# Side-chain swaps in a minibinder against a bacterial DUF1877 family protein

A phenylalanine sits on a strand at the end of the target, a bacterial DUF1877 family protein, offering its flat, nonpolar ring to a binder. From there the site runs across helices bearing more aromatic residues to loops that mix aliphatic and charged side chains.

Target sequence: MGVILVICDIDCDPENLEPYKTVELGSYEYLNCYFSTISTLLEDGKLGSRFPILLESLDAKTKIEPEAAEELLSELTVITEELKKYPPSSIDCGNIDTEESNWMLEAPFDTSVDNLYDYFLNMEENNLTQTFYELAAEAAEENMSLLYIFE

Starting binder, 64 residues: SREEELKEVERDIAENTEKYLEAKKKYDEAKAAGDKAEARKQAAKAMALWKIIMVLKGRRKELQ

Predicted complex (target, then binder):
């Protein structure tokens, strides 16, 4: 069970989806941890203050249009640059989960690296931030929508 | 007042955290039962509730 990042035609129906391209990212807990780490370290805990497209507009039930996907590229460039400055020990999953959770055991962290940018992978073992960037770039170039689906 | 607003935010955090934990519990149960449709529903709900909680925590930080 995971969150899938999807590119689809601009007029695609999330209820009847024909994806152009898909990438499995990780569990919802894993993504929440990624977003919490970004917001805590790079936004001073003010969700969406620097990265509104990634953290607010791209949502569980909302697709974003190609113009928003293009704006997301600028956000991801900054995130890439700034996450490289932090060690993996700076991870902050938001302290919402107070019980031990099996999602950590299956999460696609790269435990061999020395920075948070490289630390987060998708389920295909590619860099997570770069995955967002590449799919957003393709959606913008092809004039397509970008959204999540849950599998 | 700032004090009253902070108390309201703390209550809202607690209430939404309880809803998040309930959605997570239902997700875990659905996943264990092989009920993929329910698991998808609860994962989407948990992800949305997390954003609400993070917004509230940001507001709390401003008030403190």
């Amino acid at each position: 069970m995971g969150v899938i990042l999807v590119i689809c035609d601009i007029d695609c129906d999330p209820e009847n989806l024909e994806p152009y391209k898909t990438v499995e990212l990780g569990s919802y807990e894993y993504l929440n941890c990624y977003f919490s780490t970004i917001s805590t370290l790079l936004e001073d805990g003010k969700l969406g203050s620097r990265f509104p497209i990634l953290l607010e507009s791209l949502d569980a039930k909302t697709k974003i249009e190609p113009e928003a996907a293009e704006e997301l590229l600028s956000e991801l460039t900054v995130i890439t640059e700034e996450l490289k400055k932090y060690p993996p020990s700076s991870i902050d999953c938001g302290n919402i989960d107070t019980e031990e959770s099996n999602w950590m055991l299956e999460a696609p962290f790269d435990t061999s690296v020395d920075n948070l940018y490289d630390y987060f992978l998708n389920m295909e073992e590619n860099n997570l931030t770069q995955t967002f960037y590449e799919l957003a770039a393709e959606a913008a170039e092809e004039n397509m929508s970008l959204l999540y689906i849950f599998e | 007042s700032r004090e009253e607003e902070l108390k309201e935010v703390e209550r809202d955090i607690a209430e939404n955290t309880e809803k998040y934990l309930e959605a997570k519990k239902k997700y875990d149960e659905a996943k264990a039962a092989g009920d993929k449709a329910e698991a998808r529903k609860q994962a989407a709900k948990a992800m949305a509730l997390w954003k609400i909680i993070m917004v509230l925590k940001g507001r709390r930080k401003e008030l403190q």

All structures and binding outcomes here come from computation rather than measurement.

The binder's second helix supplies most of the interface, from Arg40 beside the target's Phe150 to Glu62 beside the target's Lys46. Its first helix adds contacts through Tyr20, Lys24 and Tyr27. Every swap is in the binder, and each variant is built on and compared with the current lead, initially the starting design.

## Lysine 61 to glutamine

Swapping lysine 61 to glutamine is predicted to be neutral. Near the end of the second helix, lysine forms a salt bridge with the target's Asp44 and hydrogen bonds to its backbone. Glutamine keeps only the hydrogen bond, suggesting that the charge pair adds little. The swap is not kept.

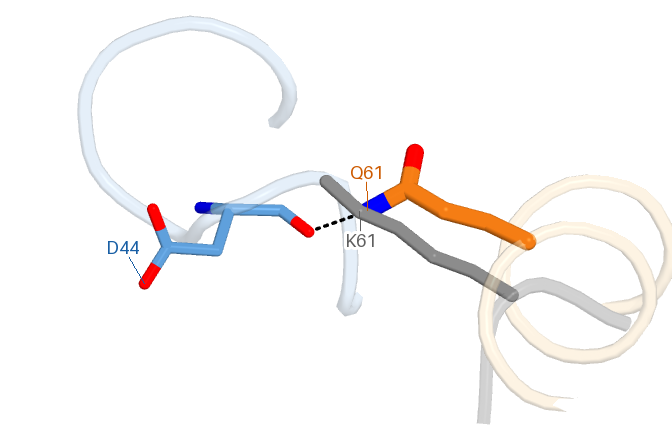
Lysine 61 to glutamine beside the target's Asp44, with the old side chain in gray, the new one in orange and the target in blue. These views use one predicted model apiece and draw its polar contacts as dashes; the discussion ignores those that don't recur across predictions.

## Tyrosine 20 to tryptophan, lysine 36 to tyrosine

Together, tyrosine 20 to tryptophan and lysine 36 to tyrosine are predicted to weaken binding. Tryptophan still rests on the target's Ile96 but loses tyrosine's hydrogen bond to Asp97, and the binder's Lys24 lets go of target residues Glu29 and Ser101. The binder's Tyr36 and Thr17 gain packing on the target's Met1 and Ile96, respectively. The polar losses may outweigh those gains, and both swaps are dropped.

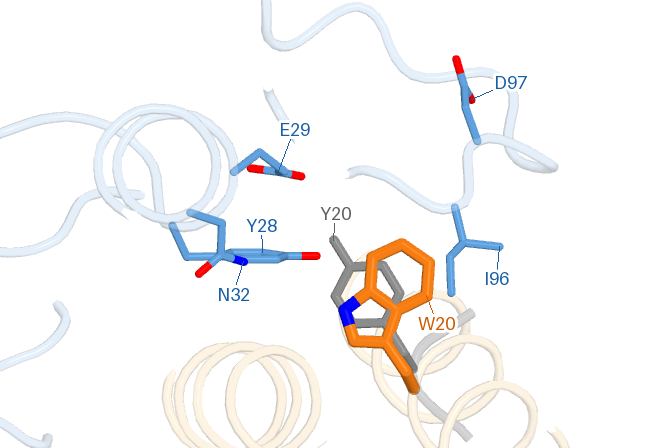
Tyrosine 20 to tryptophan, with the target's Tyr28, Ile96 and Asp97.

## Arginine 40 to glutamate, methionine 54 to lysine

The variant with arginine 40 to glutamate and methionine 54 to lysine comes out behind in the prediction. Glu40 keeps the target's Phe150 but trades Glu151 for Met1, while Lys54 exchanges packing on the target's Leu47 for a hydrogen bond to Ser36. Repulsion from Glu151 or a charge beside nonpolar Leu47 could be responsible. Neither swap is kept.

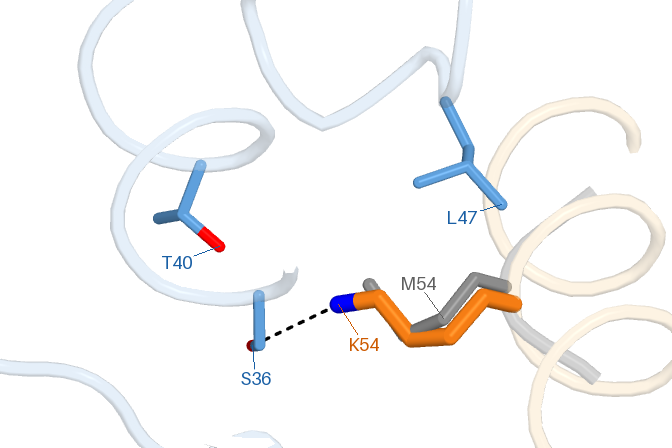
Methionine 54 to lysine, with the target's Ser36, Thr40 and Leu47.

## Lysine 61 to tyrosine

Changing lysine 61 to tyrosine is predicted to be deleterious. The ring gives up lysine's hold on the target's Asp44 and finds no stable partner. Farther off, the binder's Lys51 loses its hydrogen bond to the target's Leu58 backbone, so the bulk may disturb how the helix sits. The current lead stands.

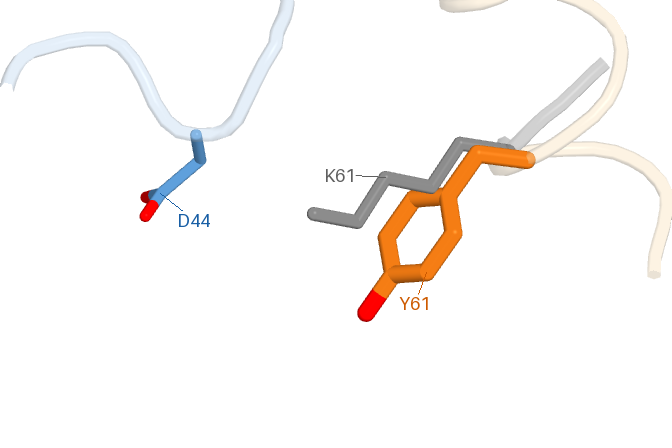
Lysine 61 to tyrosine beside the target's Asp44.

## Isoleucine 53 to methionine

Isoleucine 53 to methionine leaves predicted binding about the same and is not adopted. Either side chain covers the target's Ile96, which seems to accept a branched or a flexible nonpolar partner. Some contacts elsewhere lapse at no evident cost, including the bond from the binder's Lys51 to the target's Leu58.

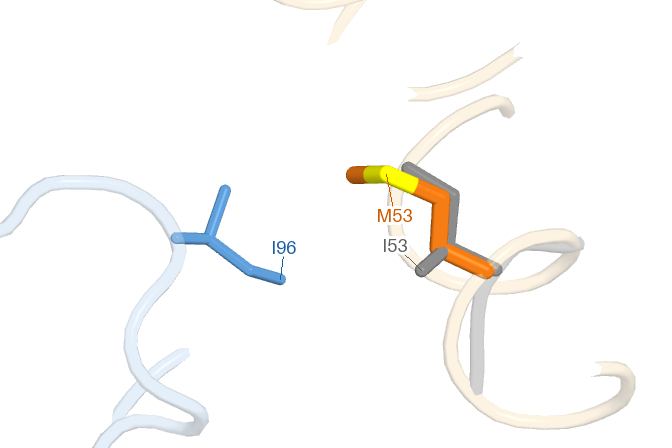
Isoleucine 53 to methionine beside the target's Ile96.

## Lysine 24 to glutamate, glutamate 62 to aspartate

Combining lysine 24 to glutamate with glutamate 62 to aspartate is predicted to be neutral. Position 24 loses its salt bridge to the target's Glu29 and its hydrogen bond to Ser101, and now puts a like charge near Glu29. Meanwhile, position 62 moves from packing against the target's Lys46 to a salt bridge with it. The effects may cancel, or both may be small. The current lead is unchanged.

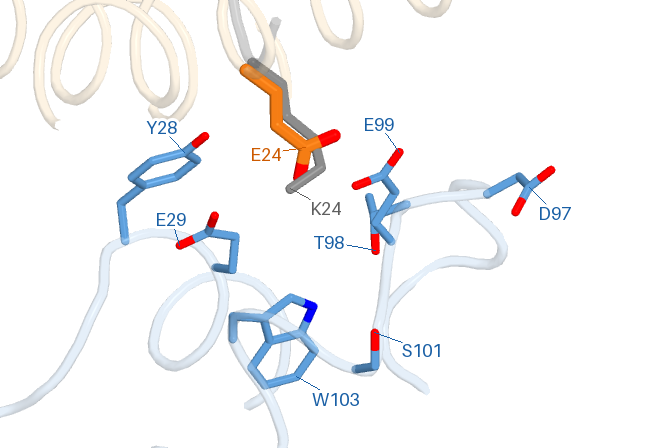
Lysine 24 to glutamate, with the target's Glu29, Asp97 and Ser101.

## Glutamate 62 to lysine

With glutamate 62 to lysine, the binder is predicted to bind much more weakly. Glutamate lies against the target's Lys46, whereas the new lysine hardly reaches it, and the binder's Met54 comes off the target's Leu47. Repulsion between the lysines is a likely cause, and the swap is discarded.

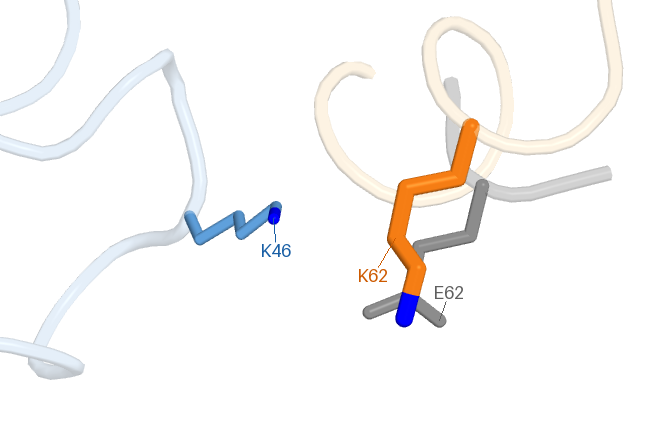
Glutamate 62 to lysine beside the target's Lys46.

## Tryptophan 50 to glutamine

Tryptophan 50 to glutamine is predicted to weaken binding. In the middle of the interface, the indole spans the target's Asn32, Phe35, Ser36, Leu47 and Ile96, while glutamine reaches only Asn32 and Ile96. Neighbouring binder residues pick up some packing, but a small polar amide probably cannot replace a broad ring. Tryptophan stays in the current lead.

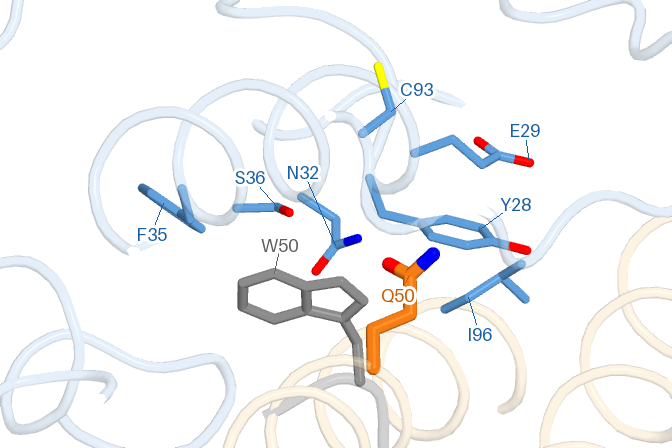
Tryptophan 50 to glutamine, with the target's Asn32, Phe35, Ser36 and Ile96.

## Alanine 39 to valine, glutamate 62 to alanine

Alanine 39 to valine plus glutamate 62 to alanine comes out level in the prediction. Valine settles against the target's Met1, which alanine only grazes, while Ala62 loses the target's Lys46. Unless valine masks a loss, avoiding positive charge at position 62 seems to matter more than keeping an acid. Neither swap goes forward.

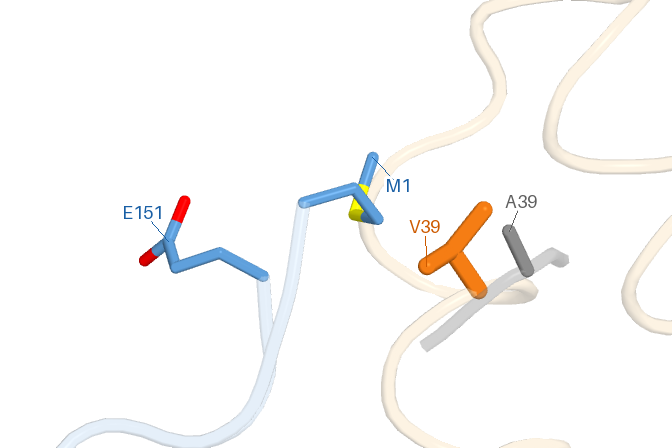
Alanine 39 to valine, with the target's Met1 and Glu151.

## Tyrosine 20 to histidine, lysine 36 to phenylalanine

Pairing tyrosine 20 to histidine with lysine 36 to phenylalanine is predicted to be deleterious. His20 keeps the target's Ile96 but lacks the hydrogen bond to Asp97, and Phe36 makes no lasting contact. The binder's Tyr27 and Ala43 also leave the target's Tyr28. Both replacements for Tyr20 lose the Asp97 bond, hinting that the hydroxyl matters, although each comes with a swap at position 36. The pair is dropped.

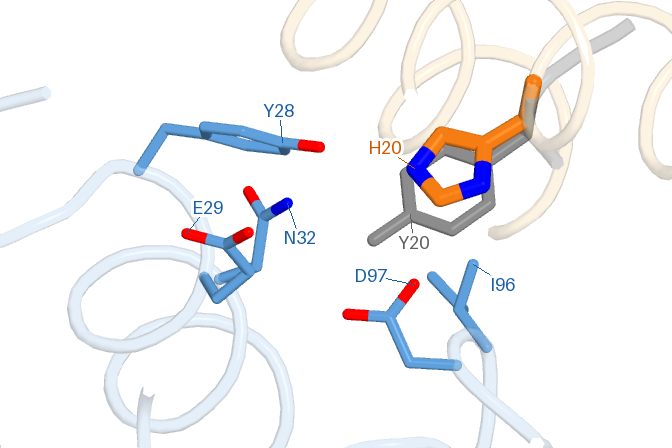
Tyrosine 20 to histidine, with the target's Tyr28, Ile96 and Asp97.

## Lysine 61 to asparagine

Lysine 61 to asparagine makes little difference to predicted binding and is not kept. The shorter side chain loses both the salt bridge and the hydrogen bond to the target's Asp44. Those contacts therefore look dispensable, and tyrosine's penalty here more plausibly reflects its bulk.

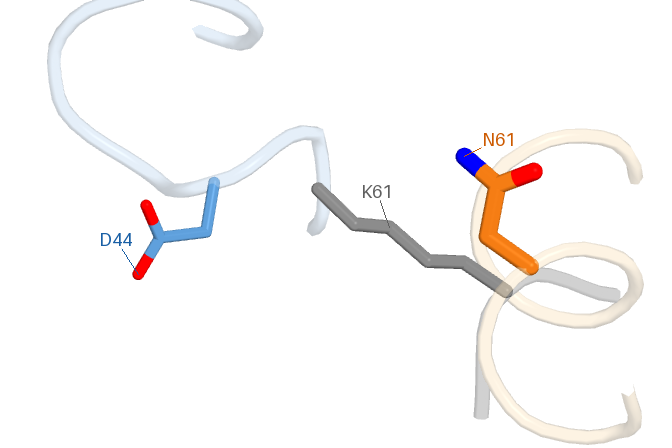
Lysine 61 to asparagine beside the target's Asp44.

## Lysine 51 to phenylalanine, glutamate 62 to arginine

The variant carrying lysine 51 to phenylalanine and glutamate 62 to arginine falls far behind in the prediction and is discarded. It cannot be placed reliably on the target, so its contacts are unknown. Phenylalanine cannot reproduce lysine's hydrogen bonds to the backbone of the target's Leu55 and Leu58, and arginine would bring positive charge toward the target's Lys46. Either could contribute.

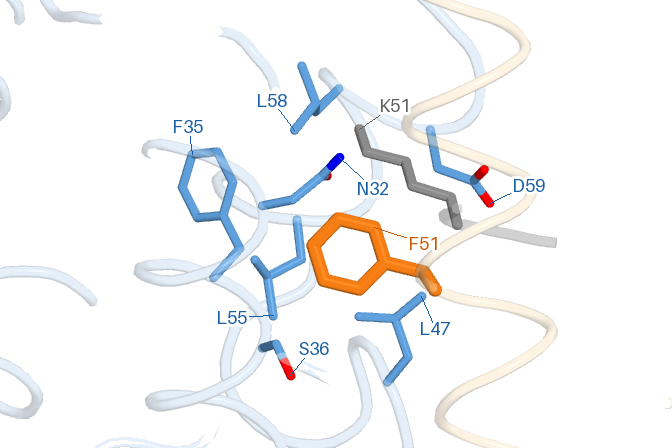
Lysine 51 to phenylalanine, with the target's Leu47, Leu55 and Leu58.

## Arginine 40 to lysine, lysine 61 to glutamine

Arginine 40 to lysine together with lysine 61 to glutamine is predicted to strengthen binding. Lys40 stays on the target's Phe150, without arginine's contact to Glu151 in this model, and Gln61 keeps the backbone hydrogen bond to the target's Asp44. Since Gln61 alone is neutral in the prediction, the gain probably comes from Lys40 or the combination, though the contacts do not explain it. This variant becomes the current lead.

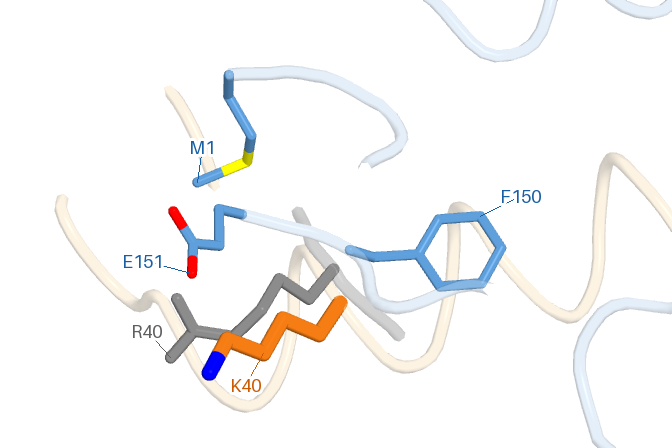
Arginine 40 to lysine, with the target's Met1, Phe150 and Glu151.

## Glycine 58 to histidine

Glycine 58 to histidine is predicted to be neutral. Glycine only brushes the target's Gly45, whereas histidine lies against both Gly45 and Lys46. Losses elsewhere may offset this, including the binder's Tyr20 on the target's Tyr28 and the bond from Gln61 to the target's Asp44. Glycine is retained.

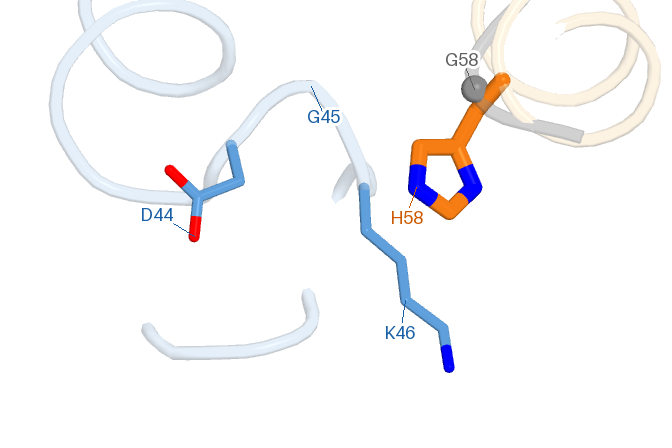
Glycine 58 to histidine, with the target's Asp44, Gly45 and Lys46.

## Lysine 24 to alanine

With lysine 24 to alanine, the binder is predicted to bind more tightly. Lysine forms a salt bridge with the target's Glu29 and leans on Asp97, while alanine merely grazes the target's Tyr28. Elsewhere, the binder's Lys36 gains packing on the target's Met1. The contacts offer no clear explanation, but exposed salt bridges are often worth little, and alanine may stabilize the first helix. The swap joins the current lead.

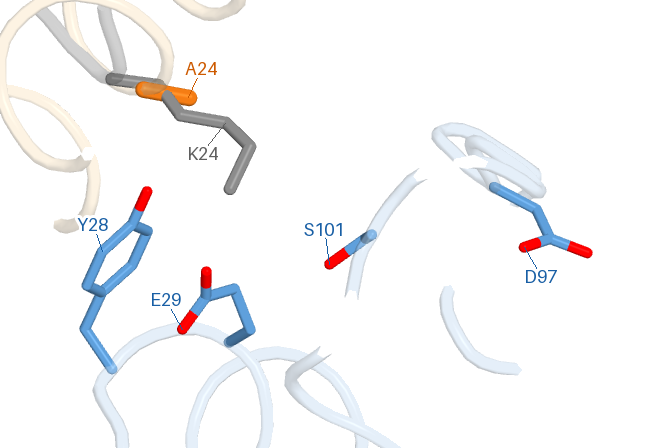
Lysine 24 to alanine, with the target's Tyr28, Glu29 and Asp97.

## Alanine 43 to glutamine

Alanine 43 to glutamine is predicted to be strongly deleterious. Alanine's methyl group nestles against the target's Tyr28 and Phe150, and with glutamine no dependable binding arrangement emerges. There is probably no room for a longer, polar side chain beside those rings, so alanine stays.

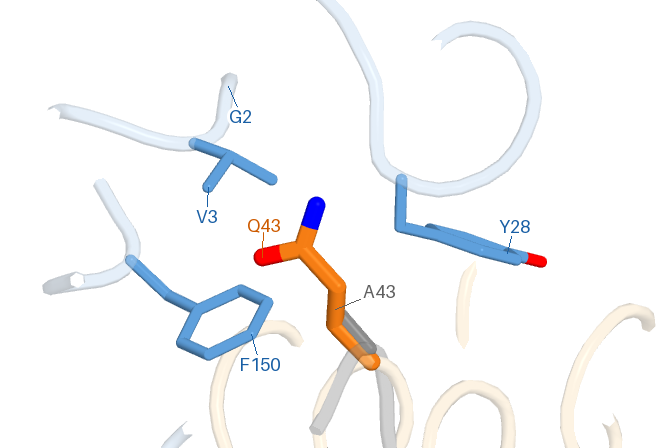
Alanine 43 to glutamine, overlaid on the current lead's pose, with the target's Val3, Tyr28 and Phe150.

## Lysine 36 to methionine, methionine 47 to isoleucine

Lysine 36 to methionine combined with methionine 47 to isoleucine is predicted to weaken binding greatly. Position 36 touches the target's Met1 either way. Met47 reaches the target's Leu31, Phe35, Tyr148 and Phe150, whereas isoleucine meets only Tyr28 and Phe150, and the binder's Trp50 shifts its contacts. A shorter, branched side chain failing to fill this pocket is a plausible cause, although neither swap is tested alone. Both are dropped.

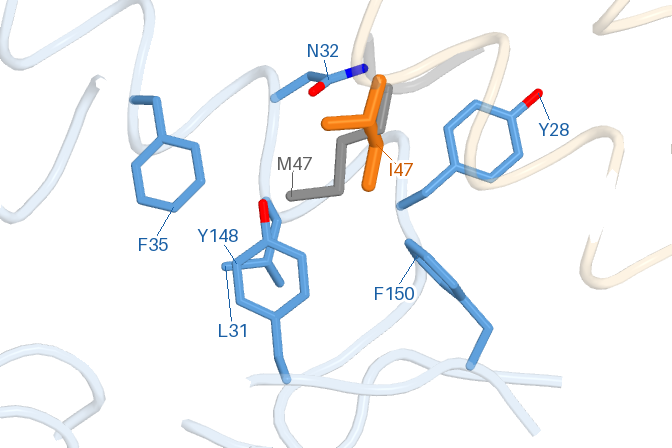
Methionine 47 to isoleucine, with the target's Tyr28, Leu31, Phe35, Tyr148 and Phe150.

## Tryptophan 50 to phenylalanine

Tryptophan 50 to phenylalanine comes out ahead in the prediction. In the current lead, tryptophan contacts the target's Asn32, Ser36, Cys93, Gly94 and Ile96 and hydrogen bonds to the Asn32 backbone. Phenylalanine keeps just the packing on Asn32, Ser36 and Ile96. Given the glutamine result, this spot appears to favor an aromatic ring, and the smaller one may fit more easily. The swap is carried forward.

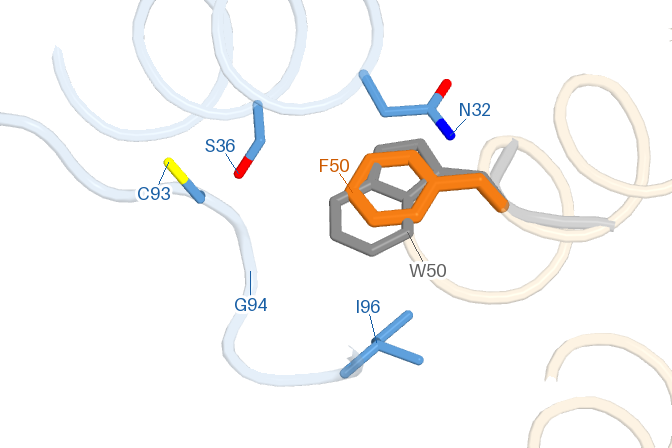
Tryptophan 50 to phenylalanine, with the target's Asn32, Ser36, Cys93, Gly94 and Ile96.

## Threonine 17 to glutamine, alanine 44 to lysine

Predicted binding is essentially unchanged by threonine 17 to glutamine with alanine 44 to lysine. Position 17 scarcely meets the target's Ile96 in either form. Lys44 rests on the target's Phe150 as alanine does, perhaps using its hydrocarbon stem while the charge faces solvent. Neither swap is adopted.

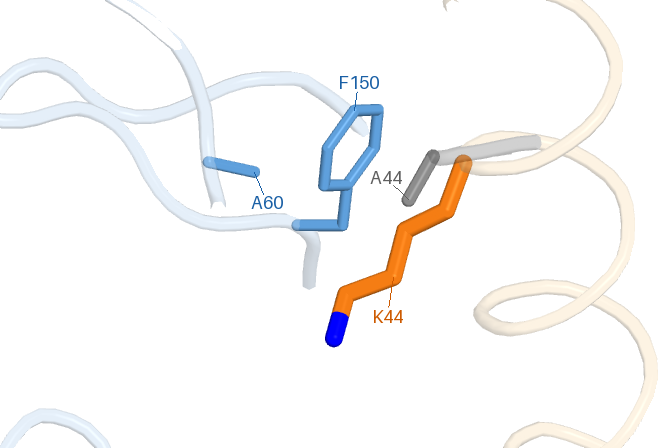
Alanine 44 to lysine, with the target's Ala60 and Phe150.

## The final design and what this target wants

The best design overall carries lysine 24 to alanine, arginine 40 to lysine, tryptophan 50 to phenylalanine and lysine 61 to glutamine. It comes out far ahead of the start in the prediction, and its interface is modelled with confidence.

Final sequence: SREEELKEVERDIAENTEKYLEAAKKYDEAKAAGDKAEAKKQAAKAMALFKIIMVLKGRRQELQ

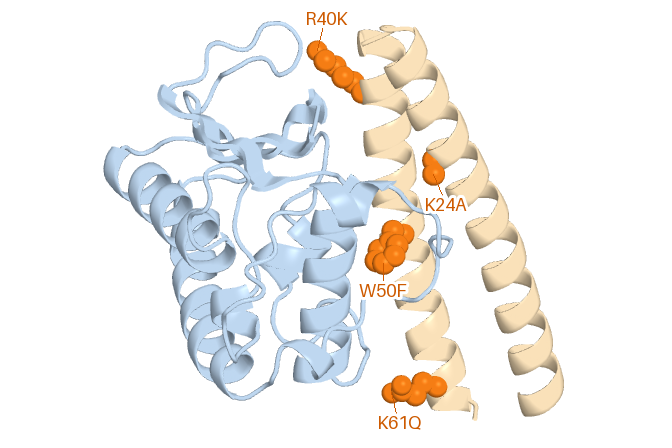
The whole final complex, with the target in pale blue, the binder in pale orange and the side chains that differ from the start as orange spheres.

The predictions favor a closely fitted nonpolar face on the binder's second helix. That means a tiny Ala43 against the target's Tyr28 and Phe150, and a phenylalanine at position 50 against the target's Asn32, Ser36 and Ile96. Paired swaps give less certain support for a long, unbranched Met47 among the target's Phe35, Tyr148 and Phe150, and for a nonpolar Met54 by the target's Leu47.

Around that core, the favored designs keep Tyr20 bonded to the target's Asp97 and Lys51 bonded to the backbone of the target's Leu55 and Leu58, again on paired evidence. They prefer alanine to lysine at binder position 24 and, alongside Gln61, lysine to arginine at position 40. The starting salt bridges to the target's Glu29 and Asp44 appear unnecessary.

In the binder, the predictions argue against a long side chain at position 43, a polar amide at 50, a bulky ring at 61 and a positive charge at 62, next to the target's Lys46.